The target is a polyhydroxyalkanoic acid system family protein from a Hyphomicrobiales bacterium.

Target sequence: MPQPVTFTISHRLGKDEAARRLRKGFADLPTNFTPLFRINDQRWTGDRFDFSLSALAQLITGTVEVFDDNVRVELILPSLLARFASQIPGLIQREARLMLEKK

Starting binder sequence: MSEYLRFMIARLLLLMILYLILQLIMFLAFDEAGDEPETPEERRERRERKRELEREQREIERELRELEREFERLMREEEREEREEED

Backbone model:
């Protein structure tokens, strides 16, 4: 059974600048990552980015939404990762806090 | 699928997710196409933070490649055993 995971990444860029940076980054990303990943679909609709990728025959889909002071990410993880799903947001929030904002 | 293969797939997927999330953070934190002037101290601090993050990403990528090789080796080994059983 697929497992949804949702978390936010805080920023102080404003919606337009954050969206600009993400549009540029995602446009450059897929071809240089690794041969074991395949991007099945990606689409921007306003400030919302939807994606689907396959890794090792596992499907991962998700949504990135851009707001004035944060970016919301939702991931739909394969059932293989369900038992780790609750730990993922905490790890990500810690890394984001260290790099994007104060503490 | 053996429990070991499930564990390896789970670990590979977790590392891949971590790598993608760090890339997302990099996109938000650093604009390499920007032309904004900055003081020498701000430039040095930004470069140091960028280098740390790049190092972390390279370590994750190296671990991914090692696990990918191990996964591919196990899949070839499993395929060979299946052929032997067919004989």
């Amino acid at each position: 059974m697929p497992q949804p995971v949702t978390f936010t990444i805080s920023h102080r860029l404003g919606k337009d600048e954050a969206a600009r940076r993400l549009r540029k980054g995602f446009a450059d990303l897929p071809t240089n990552f690794t041969p074991l990943f395949r991007i099945n679909d990606q689409r921007w609709t306003g400030d919302r980015f939807d994606f689907s990728l396959s890794a090792l025959a596992q499907l991962i889909t998700g949504t990135v939404e851009v707001f004035d002071d944060n970016v919301r990410v939702e991931l739909i993880l394969p059932s293989l990762l369900a038992r780790f799903a609750s730990q993922i947001p905490g790890l990500i929030q810690r890394e984001a806090r260290l790099m994007l904002e104060k503490k | 699928m053996s429990e070991y293969l499930r564990f390896m797939i789970a670990r590979l997927l977790l590392l891949m997710i971590l790598y993608l999330i760090l890339q997302l953070i990099m996109f938000l934190a650093f604009d390499e196409a920007g032309d904004e002037p900055e003081t020498p101290e701000e430039r040095r601090e930004r470069r140091e933070r960028k280098r740390e993050l790049e190092r972390e990403q390279r370590e994750i990528e190296r671990e991914l490649r090692e696990l990918e090789r191990e996964f591919e080796r196990l899949m070839r080994e499993e395929e060979r055993e299946e052929r032997e059983e067919e004989d």

All structures and effects described here are model predictions, and none has been checked by experiment.

## Variant 1

Q: What do the binder changes I25->L and L53->A do to affinity for the target?

A: They are predicted to raise it. In the first helix, L25 keeps isoleucine's contacts with target E95, A96 and M99 and adds target I9. In the second, A53 rests against target M99, which leucine only grazed. Better nonpolar fit may explain the gain, though neither change is tested alone. This variant replaces the starting design as the reference, the best design so far.

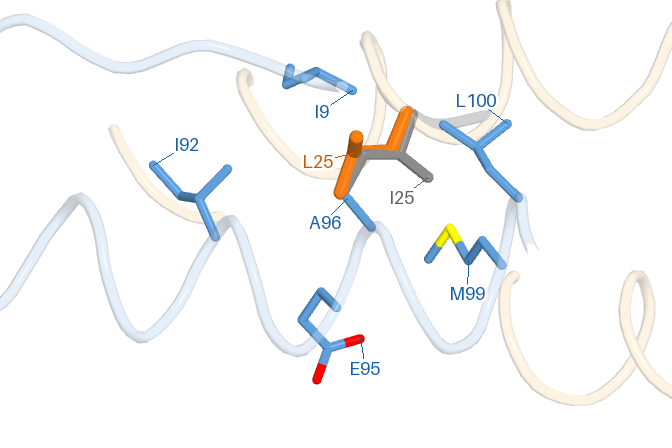
I25->L near target I9, E95, A96 and M99, with the old side chain gray, the new one orange and target residues blue. The close-ups each come from a single predicted structure, whose polar contacts are dashed; only those that persist from model to model count as bonds in the text.

## Variant 2

Q: Do I9->L and L28->E disrupt the binder's association with the target?

A: Yes, severely, according to the prediction, and no reliable bound arrangement emerges. Binder I9 lay against target L56 and L80, while L28 nestled among target A18, L22 and V71. Burying a charge in that nonpolar pocket is the likelier problem, though I9->L may contribute. The reference stays.

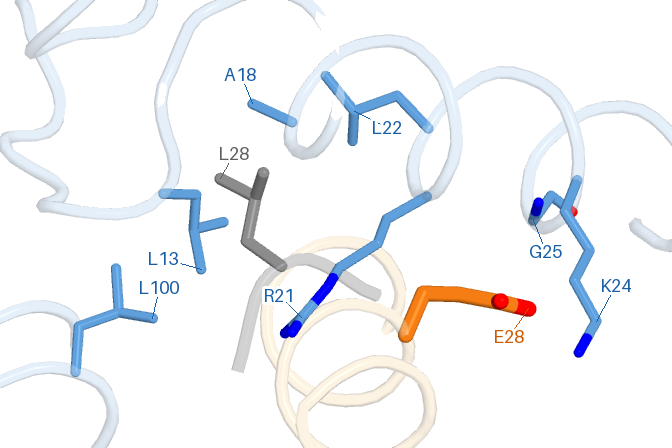
L28->E laid onto the earlier design's pose, near target A18, R21 and L22.

## Variant 3

Q: Would F27->M and E56->R hurt how this binder sticks?

A: No, the model expects no real effect. Binder R56 replaces a like-charge approach to target E95 with a salt bridge. However, M27 touches only target G25, whereas phenylalanine also reached L22, F26 and L29. Gain and loss may cancel, and neither change is kept.

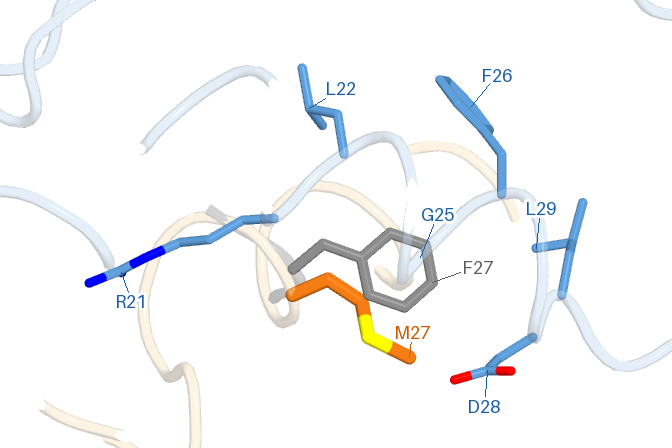
F27->M beside target L22, G25, F26 and L29.

## Variant 4

Q: Is this binder improved by L13->I and A29->W?

A: It appears not; predicted binding worsens. Binder I13 keeps target Q58 and L81 but loses A55, and W29 keeps target L100 but loses M99. Earlier branching at 13 or extra bulk at 29 could spoil the fit. Both are dropped.

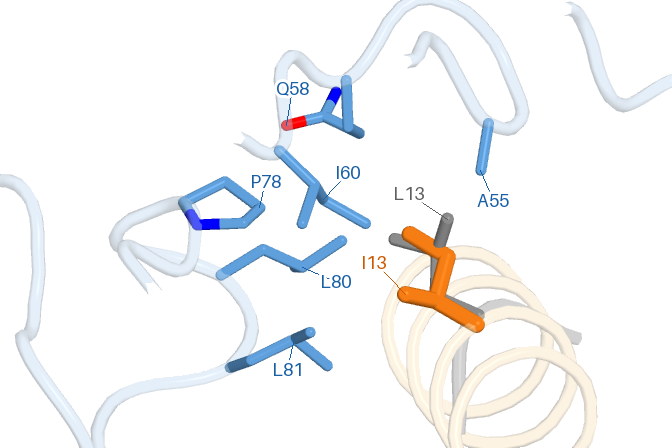
L13->I among target A55, Q58 and L81.

## Variant 5

Q: Is I21->L tolerated without loss of affinity?

A: Yes, and predicted affinity even improves. Isoleucine touched only target I92, while leucine also reaches target F7, and binder L25 now meets I92 too. Moving the branch farther from the backbone seems to suit this hydrophobic patch. This becomes the reference.

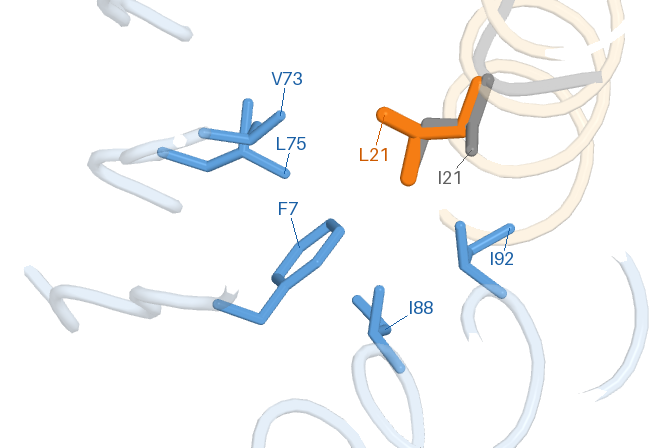
I21->L near target F7 and I92.

## Variant 6

Q: Do R49->Y and E56->D compromise binding relative to the reference?

A: Yes, modelled binding weakens. Binder R49 skimmed target L98 and M99, whereas tyrosine lies against K102 and K103. The shorter D56 no longer approaches target E95 but has no stable partner, and binder L22 also loses E95. Either change could be responsible, and neither is kept.

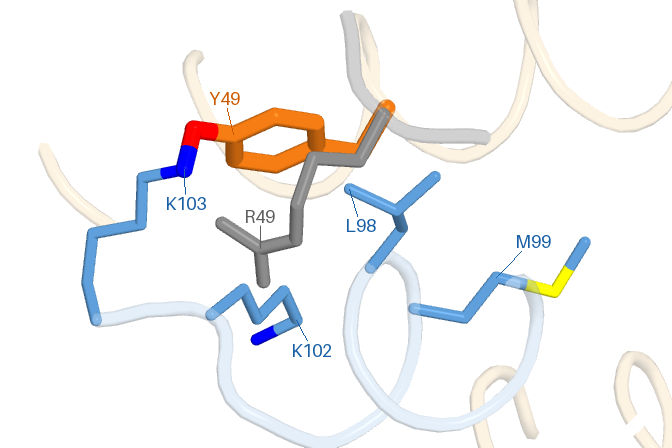
R49->Y near target L98, M99, K102 and K103.

## Variant 7

Q: What do F7->Y and A53->V do to affinity?

A: They are expected to lower it. Binder F7 brushed target F84, while tyrosine makes no lasting contact. V53 meets target M99 just as alanine did. Position 53 may prefer a small side chain, but the contacts do not settle the cause. The reference stands.

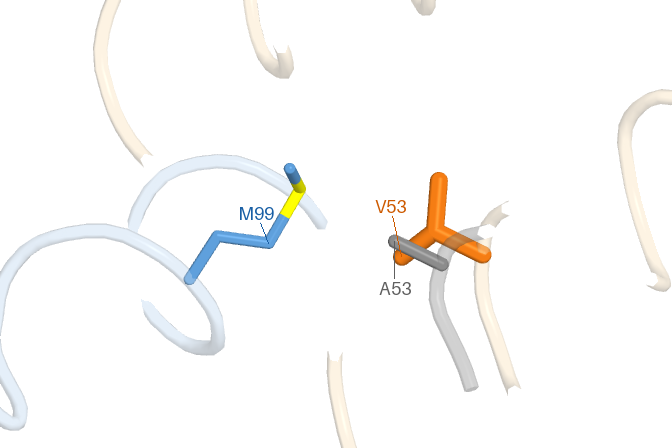
A53->V beside target M99.

## Variant 8

Q: Does A29->K disrupt association with the target?

A: Yes, predicted association suffers badly, leaving no dependable pose. Binder A29 sat against target M99 and L100, where a long, charged side chain probably cannot fit. Together with the tryptophan variant, this suggests a site for something small. Alanine stays.

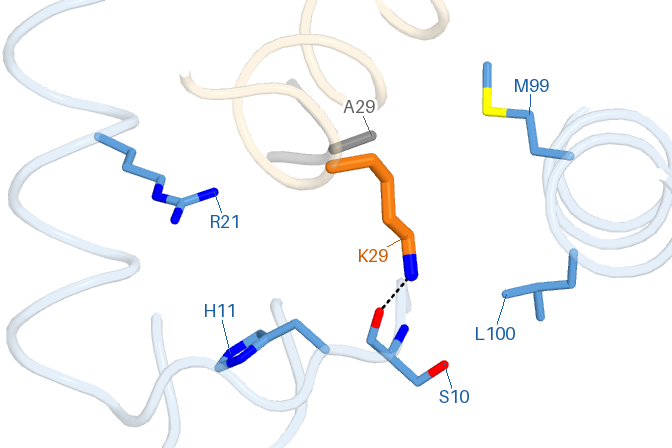
A29->K near target R21, M99 and L100.

## Variant 9

Q: Would I17->E hurt how this binder sticks?

A: Yes, it is predicted to hurt greatly, and the binder cannot be placed with confidence. Binder I17 pressed against target I60 in a strand. Glutamate would probably have to shed water against this greasy surface with nothing to balance its charge. The change is discarded.

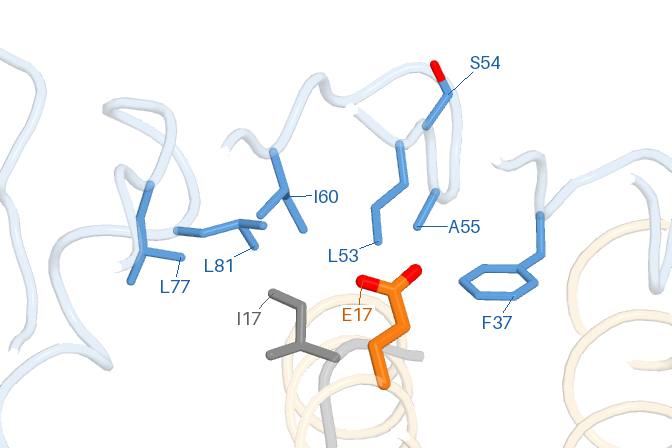
I17->E near target F37, I60, L77 and L81.

## Variant 10

Q: Is this binder improved by L24->I and L64->E?

A: It appears not; computed binding is far worse, with no trustworthy complex. Binder L24 contacted target L22, F26 and V64, and second-helix L64 covered target F33. Altered branching at the first site, a charge at the second, or both may be to blame. Both leucines remain.

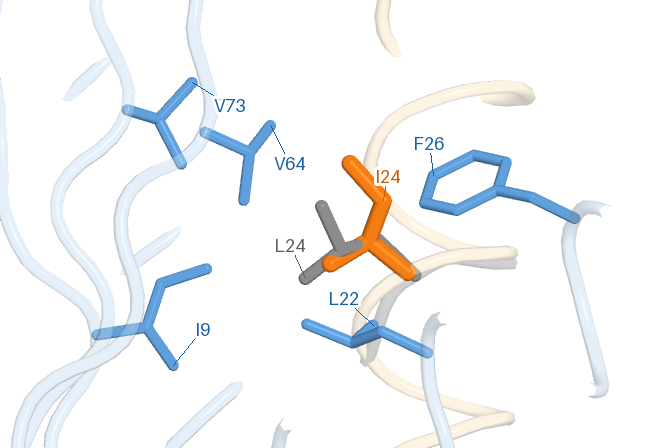
L24->I among target L22, F26 and V64.

## Variant 11

Q: Are L22->F and F30->W tolerated without loss of affinity?

A: No, predicted affinity falls. Binder F22 keeps target E95 and adds M99. W30, in the loop, also leans on M99, which F30 only brushed. Meanwhile, binder A29 loses target L100. The larger rings may crowd this region despite their added contacts, and neither is carried forward.

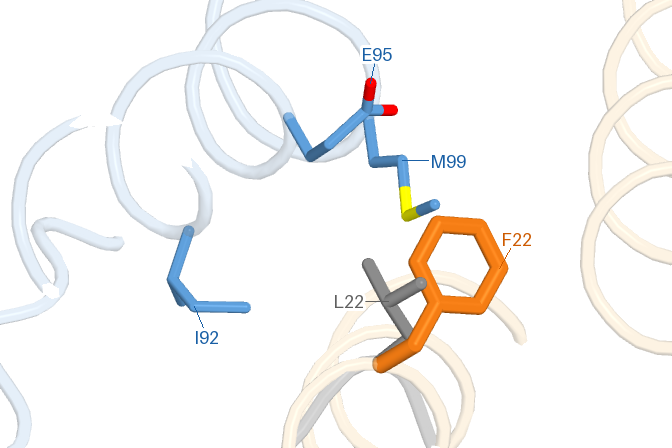
L22->F near target I92, E95 and M99.

## Variant 12

Q: Does L12->N compromise binding relative to the reference?

A: Yes, the model predicts weaker binding. Both side chains touch target L56, but a polar amide is presumably a poorer partner for it, and asparagine is less favorable in a helix. Binder E68 also loses a hydrogen bond to target T34. Leucine is retained.

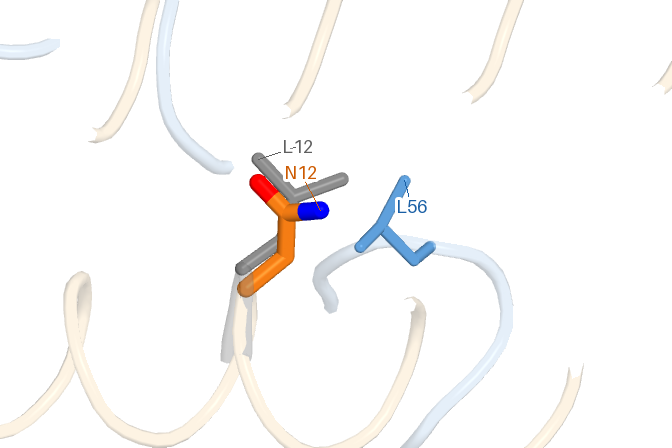
L12->N beside target L56.

## Variant 13

Q: What do F27->Y and E56->R do to affinity?

A: They raise it in the model. Binder Y27 keeps target G25, trades L22, F26 and L29 for K24 and D28, and hydrogen-bonds to D28. R56 again turns repulsion from target E95 into a salt bridge. Since R56 brought no net gain alongside M27, tyrosine looks the better companion, although the reference has also changed since then. Both changes enter the new reference.

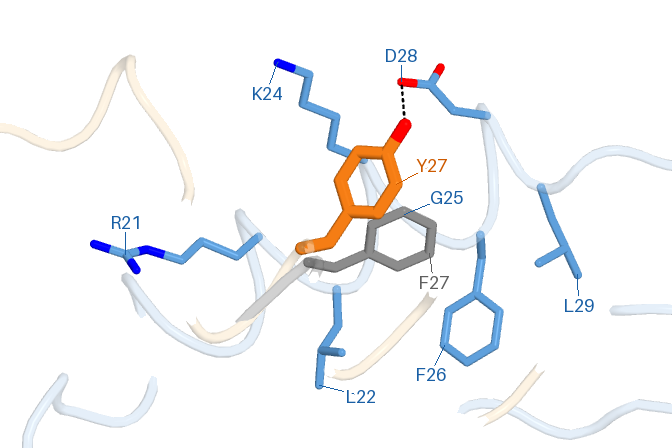
F27->Y near target K24, G25 and D28.

## Variant 14

Q: Do I9->A and L14->F disrupt association with the target?

A: No, they are predicted to promote it. Binder A9 only grazes target L56 and L80, which isoleucine contacted firmly. F14 keeps leucine's partners, target F84 and I88. Its broader ring may cover them better, but no new contact explains the gain and neither change is isolated. This becomes the reference.

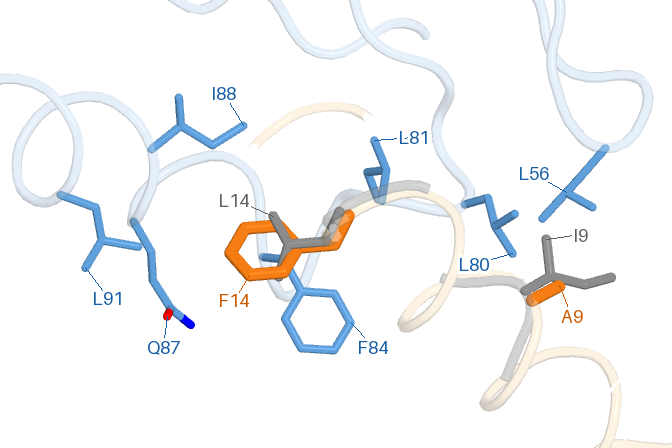
L14->F and I9->A near target L56, L80, F84 and I88.

## Variant 15

Q: Would L21->I and R49->Q hurt how this binder sticks?

A: No, there is likely no real effect on predicted binding. Either residue at binder position 21 now touches only target I92. R49 hydrogen-bonded to the backbone of target M99, and glutamine extends this to L98 and E101. Those bonds might offset the return to isoleucine, or both changes may matter little here. The reference is unchanged.

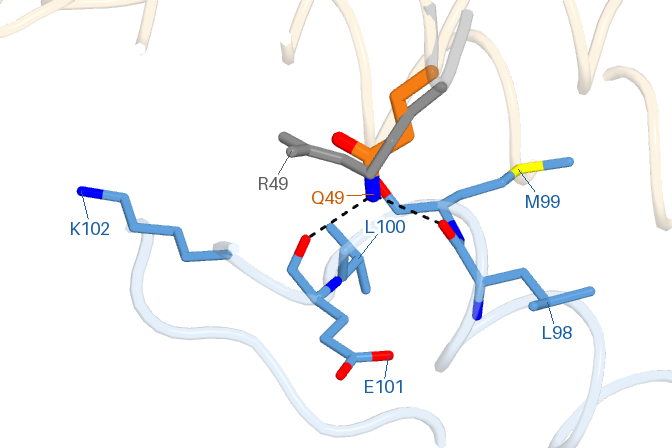
R49->Q beside target L98, M99 and E101.

## Variant 16

Q: Is this binder improved by F30->I and R49->E?

A: It appears not; predicted binding worsens sharply. Binder F30 rested on target M99, whereas isoleucine merely skims target R21. E49 loses the hydrogen bond to the M99 backbone, plausibly because glutamate cannot donate one as arginine and glutamine can. Both changes give up M99, but their shares of the loss are unknown. Neither is kept.

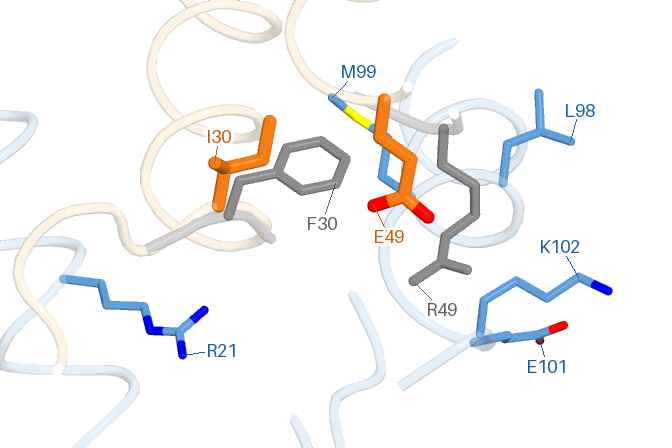
R49->E and F30->I near target R21, L98 and M99.

## What the target favors

The best design is variant 14, which carries I9->A, L14->F, I21->L, I25->L, F27->Y, L53->A and E56->R and is predicted to bind far better than the start.

Final binder sequence: MSEYLRFMAARLLFLMILYLLLQLLMYLAFDEAGDEPETPEERRERRERKREAERRQREIERELRELEREFERLMREEEREEREEED

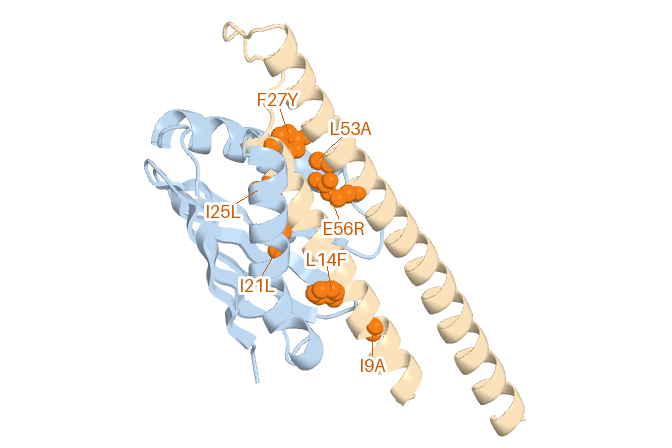
The final complex, with the target pale blue, the binder pale orange and side chains that differ from the start as orange spheres.

The predictions favor a hydrophobic first helix carrying most of the interface. Single changes support leucine at binder position 12 against target L56, isoleucine at 17 against I60, leucine at 21 against I92, and alanine at 29 against M99 and L100. Paired changes suggest, less firmly, leucines at binder positions 13, 24, 25 and 28, phenylalanine at 14 against target F84 and I88, and a small residue at 9.

Around target M99, the predictions favor binder F30, A53 and a hydrogen-bond donor such as arginine or glutamine at 49. The target's acidic D28 and E95 appear well served by binder Y27 and R56 together.

The main thing to avoid is charge or polarity on the binder's nonpolar face, as at 12, 17 and 29 and possibly 28 and 64. Extra bulk near target M99 also looks unfavorable, even when it adds contacts.